# Side-chain swaps in a minibinder against Thiofilum HPPK

The surface that the binder covered combined a nonpolar patch and exposed strand backbone with a border of acidic and basic side chains. It belonged to 2-amino-4-hydroxy-6-hydroxymethyldihydropteridine diphosphokinase (HPPK), a folate-pathway enzyme from Thiofilum. All structures and binding effects here were predicted by computer, not measured in a laboratory.

Target: MSESKTLHQVYLGLGSNIEPEYHLCALLQRLKATFGELTLSAAYRTKAVGFVGDDFINLVVGFKTDWSANELIEHLKQTEQALGRSHQQGYQARTVDADLLLYEGTLIAHKDIERYPFVLYPLVELAPTLVHPIQHCTLSELAERLQLPRTEMQITTLKCEFE

Starting 92-residue binder: LIPELMELGEIMVPIVGEALKKYAEENGVEFDEKEFEVVFYYRMEKFYDRVEGMLANGAITEEEAVEEFAEEVNSIKLSKIASIEKKAEEQQ

The binder met the target with helices 2 and 3. Each mutant carried several binder swaps and was compared with the current lead, initially the starting design, so explanations for individual swaps are inferences.

## Around target Arg115 and Tyr116

The first mutant combined F31L and E72D, and predicted affinity rose. In helix 3, Glu72 had paired with target Lys111 but lain near the similarly charged Asp112. The shorter Asp72 paired with target Arg115 instead, plausibly easing repulsion. Binder loop position 31 made no lasting contact either way. This became the current lead.

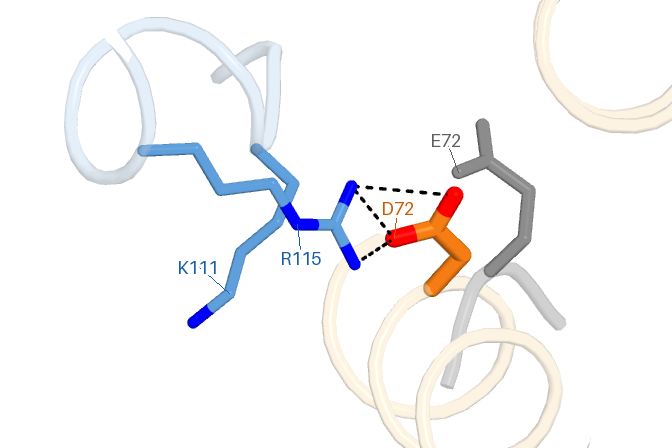
E72D beside target Lys111 and Arg115, with the old side chain gray, the new one orange and target residues blue. Only one of the repeated predictions is pictured each time, with dashes for its possible hydrogen bonds; the text goes by what most predictions agree on, which may be fewer bonds.

With A19E, A56R and K86M, computed binding went down. Positions 19 and 56 had no stable contact before or after, while Met86 newly reached target Thr106. These contacts did not explain the loss, and the swaps were dropped.

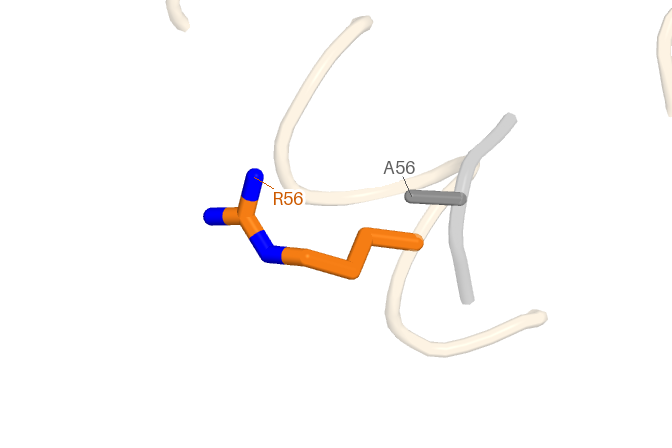
A56R, with no target residue near enough to draw.

M54Q with E64Q came out ahead in the prediction. Met54 in helix 2 had not engaged the target, but the glutamine amide hydrogen-bonded to target Tyr116, a plausible source of the gain. Position 64 stayed clear, while binder Arg50 gained a salt bridge to target Asp112. Both swaps were kept.

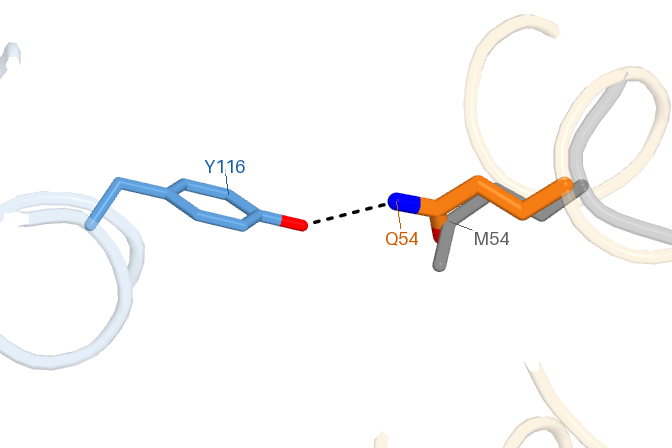
M54Q next to target Tyr116.

Predicted affinity fell sharply with E35V, E71Q and D72Q. Binder Glu71 and Asp72 had formed salt bridges with target Arg115, which neutral amides could not replace, although Gln71 hydrogen-bonded to target Lys111. Position 35 remained marginal. The current lead stayed.

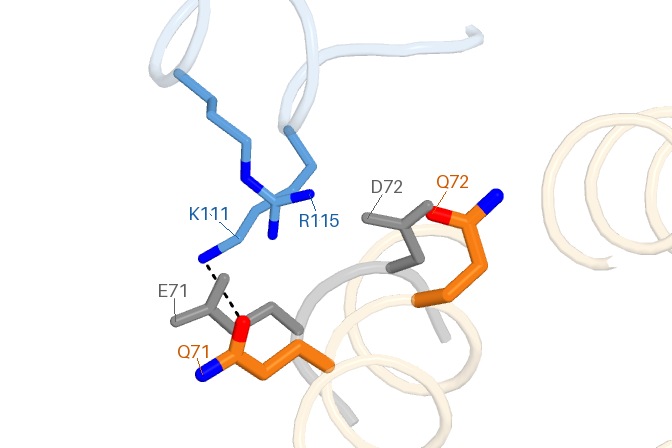
E71Q and D72Q with target Lys111 and Arg115.

## The target's Ile134 loop and charged rim

The L78W and A82H mutant scored far below the current lead. In helix 3, Leu78 had rested against target Ile134, and Ala82 had grazed Pro133. Neither replacement held a contact and the binder repositioned, suggesting that the rings fitted poorly.

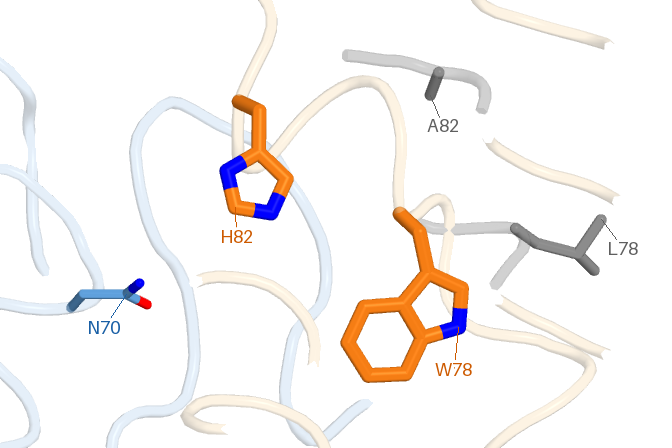
L78W and A82H with target Asn70, the old binder overlaid on the new pose.

R50W with E71Y brought a large decrease in predicted affinity. Trp50 kept arginine's hydrogen bond to target Tyr116 but lost its salt bridge to Asp112. Tyr71 leaned on target His110, giving up glutamate's pairing with Arg115. Aromatic contact apparently could not replace complementary charge, and neither swap was kept.

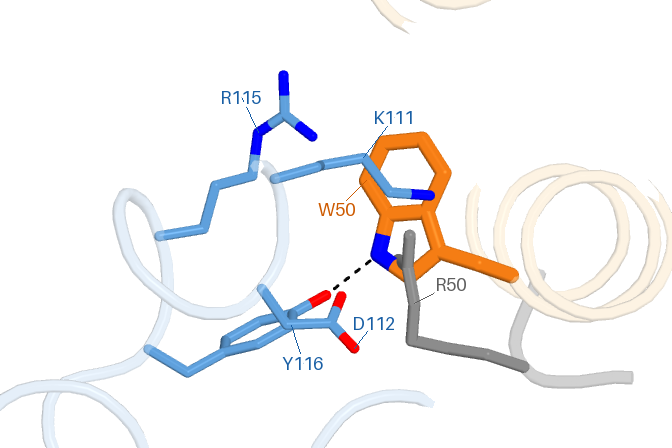
R50W among target Lys111, Asp112, Arg115 and Tyr116.

## The target's Asn70 helix and nearby strands

Computed binding went down steeply for E35N, E45W and A82V. Position 35 still only brushed the target. Trp45 and Val82 turned faint contacts into packing, against target Lys77 and Arg94 and against Pro133, respectively. However, binder Tyr42 left target Lys77 and binder Arg50 lost target Asp112, perhaps outweighing those additions. The mutant was discarded.

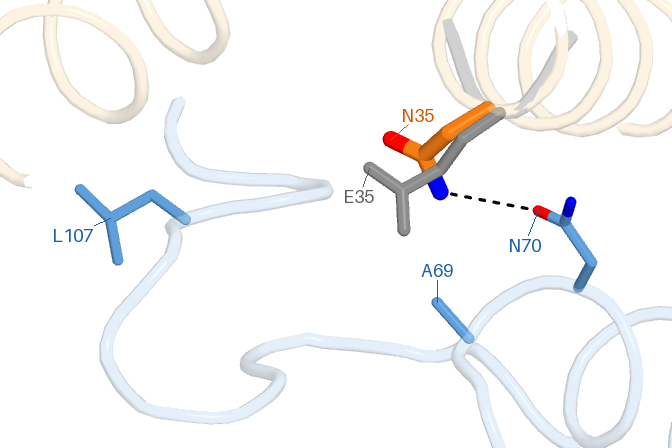
E35N near target Ala69, Asn70 and Leu107.

K46T and E68S came out far behind in the prediction. Lys46 in helix 2 had paired with target Glu80, Asp97 and Asp99 and hydrogen-bonded to the Ala98 backbone. Short, neutral threonine scarcely reached Asp99, probably leaving that acidic pocket unsatisfied. Ser68 also lost most of glutamate's contact with target Arg115. The current lead remained.

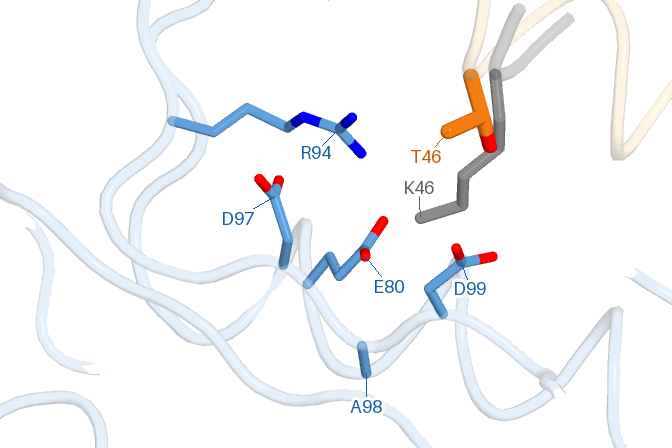
K46T with target Glu80, Arg94, Asp97, Ala98 and Asp99.

For S75P with S83K, predicted affinity fell a long way. Ser75 had hydrogen-bonded to the target's Ala109 backbone and lain against Lys111, while Ser83 had met target Leu107. Both positions disengaged and the binder moved. Proline lacks serine's hydroxyl and may also have distorted helix 3. Both swaps were dropped.

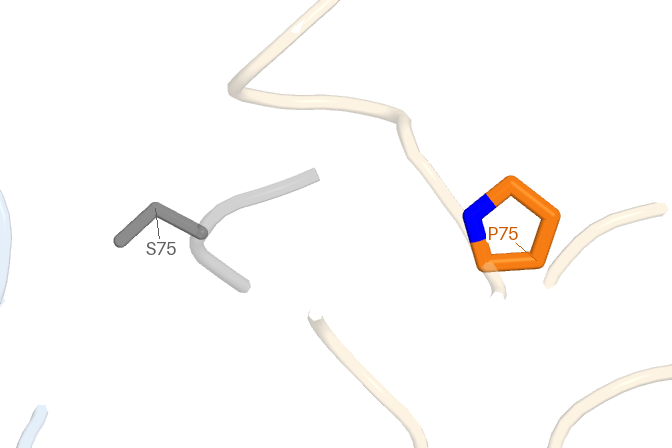
S75P, the old binder overlaid on the new pose, with no target residue within drawing range.

The mutant carrying E35M and V38I scored below the current lead. Met35 sat more firmly on target Ala69, but Ile38 kept only Asn70, whereas valine had also reached Ile73. Binder Tyr42 lost its hydrogen bond to target Ala98, hinting that extra bulk unsettled helix 2. Neither swap advanced.

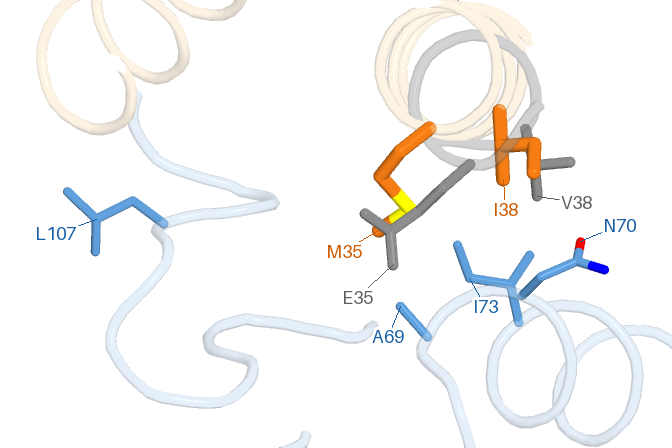
E35M and V38I facing target Ala69, Asn70, Ile73 and Leu107.

## From target Ile108 to Arg115

V39I with D72I decreased predicted affinity greatly. Ile39 met target Ile108 just as valine had, but nonpolar Ile72 lost the salt bridge to target Arg115, the likelier cause. The current lead was retained.

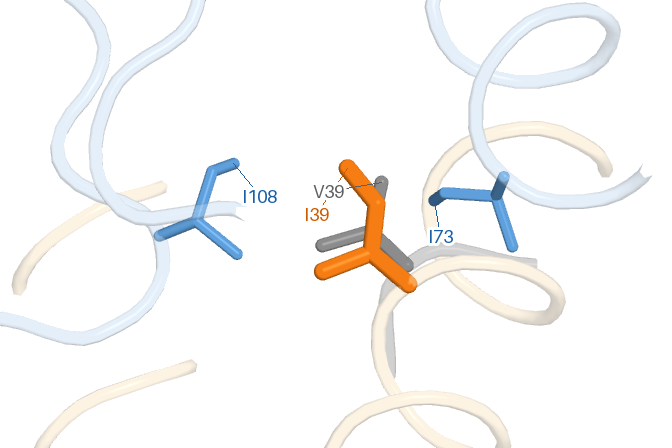
V39I beside target Ile73 and Ile108.

Computed binding went up with R43F, K80F and K86M. Arg43 in helix 2 had lain against target His110, and phenylalanine covered both His110 and Ile108, a sensible match for that partly nonpolar surface. Position 80 stayed out of contact, while Met86 newly met target Leu107. K86M had also appeared in an earlier losing mutant, so its own contribution was unclear. All three swaps were carried forward.

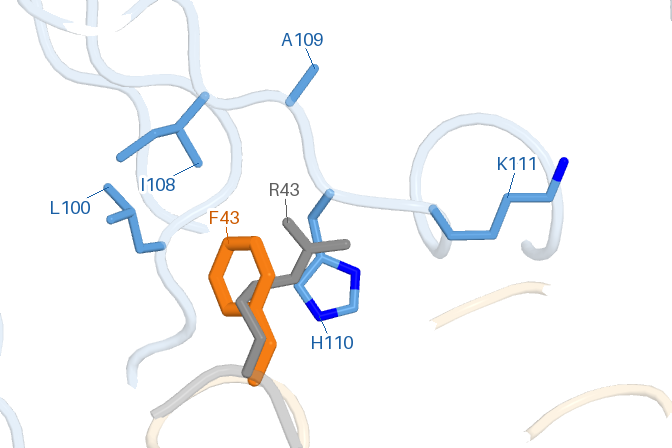
R43F amid target Leu100, Ile108, Ala109, His110 and Lys111.

D49R, D72R and S83A together came out well behind in the prediction. Reversing the charge at 72 traded target Arg115 for Asp112, and Ala83 lost serine's hydrogen bond to the target's Thr106 backbone. Position 49 remained peripheral, while binder Val39 and Phe43 left target Ile108. The new salt bridge apparently did not compensate, and the mutant was dropped.

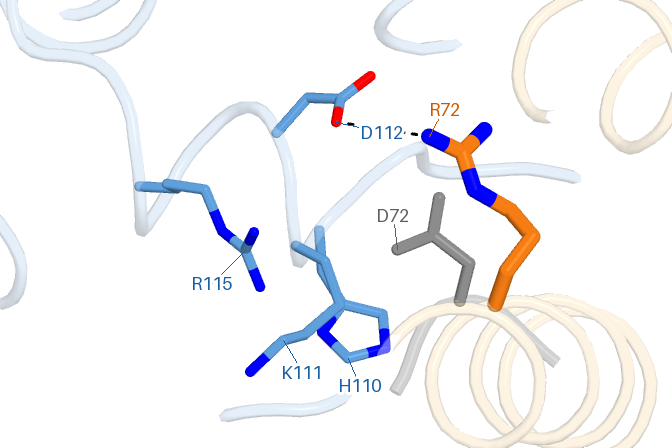
D72R near target His110, Lys111, Asp112 and Arg115.

Predicted affinity fell markedly with E52Q and D72W. Position 52 had no lasting contact in either form. Trp72 lay against target Lys111, sacrificing aspartate's pairing with Arg115, and binder Gln54 lost target Tyr116. Packing again seemed a poor substitute, and the current lead stood.

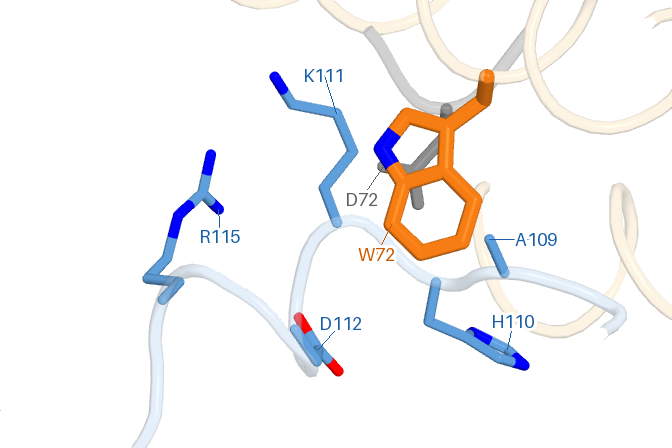
D72W with target Ala109, His110, Lys111, Asp112 and Arg115.

V39T, Y42F and R50Q scored far below the current lead. Thr39 still met target Ile108. Phe42 touched more of the target but, lacking tyrosine's hydroxyl, lost the hydrogen bonds to its Ala98 and Leu100 backbone. Gln50 hydrogen-bonded to target Arg115, abandoning Asp112 and Tyr116. The binder settled differently, suggesting that the lost polar contacts had helped position it.

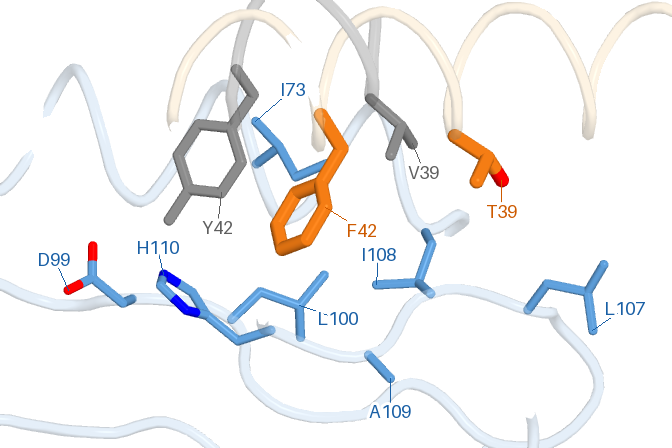
Y42F and V39T with target Ile73, Asp99, Leu100, Leu107, Ile108, Ala109 and His110.

F43R and D72E restored two starting residues, and computed binding went down substantially. Arg43 exchanged phenylalanine's His110 contact for others on the target, including a salt bridge to Asp112, which binder Arg50 lost. Glu72 lost target Arg115 and only skimmed Lys111, suggesting that length mattered alongside charge. Neither reversion was kept.

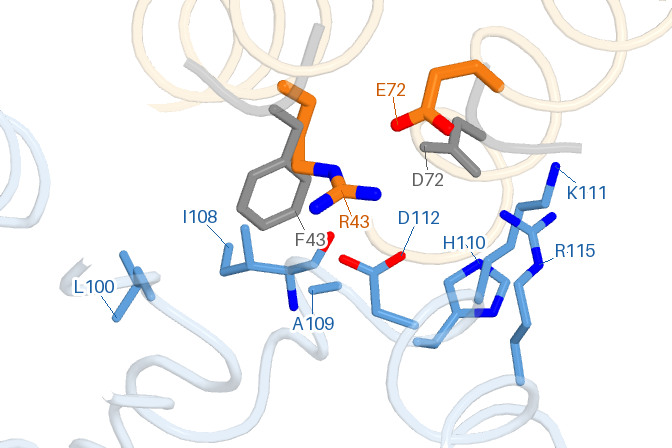
F43R and D72E with target Leu100, Ile108, Ala109, His110, Lys111, Asp112 and Arg115.

## The whole interface

The best design carried F31L, R43F, M54Q, E64Q, E72D, K80F and K86M. It scored far above the starting design, and its interface was predicted with confidence.

Final binder: LIPELMELGEIMVPIVGEALKKYAEENGVELDEKEFEVVFYYFMEKFYDRVEGQLANGAITEEQAVEEFAEDVNSIKLSFIASIEMKAEEQQ

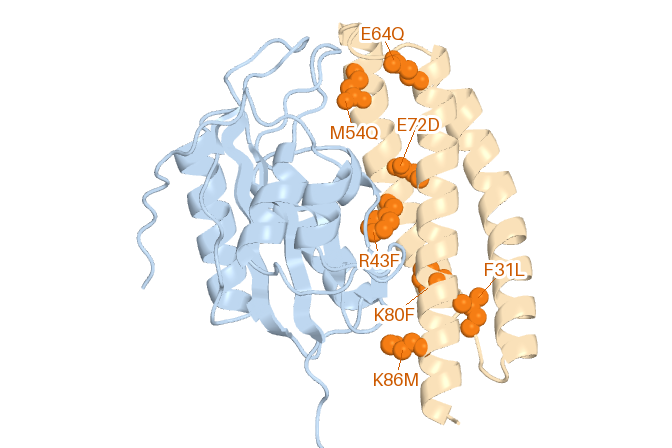
The final complex, target pale blue and binder pale orange, with side chains that differ from the start as orange spheres.

On helix 2, the predictions favored Tyr42, with its ring against target Ile73 and Leu100 and its hydroxyl available to the strand backbone. Compact Val38 and Val39 and aromatic Phe43 covered the neighboring surface. Positive side chains suited positions 46 and 50, facing target Glu80 and Asp99 and target Asp112, respectively, while polar Gln54 reached target Tyr116.

On helix 3, they favored acids at 68, 71 and 72 around target Arg115, especially aspartate at 72. Small serines at 75 and 83, with Leu78 and Ala82 against the target's Pro133–Ile134 loop, completed the fit. Within the limits of grouped swaps, the predictions argued against removing paired charges or the Tyr42 hydroxyl, placing proline at 75, and crowding positions 78 and 82 with rings.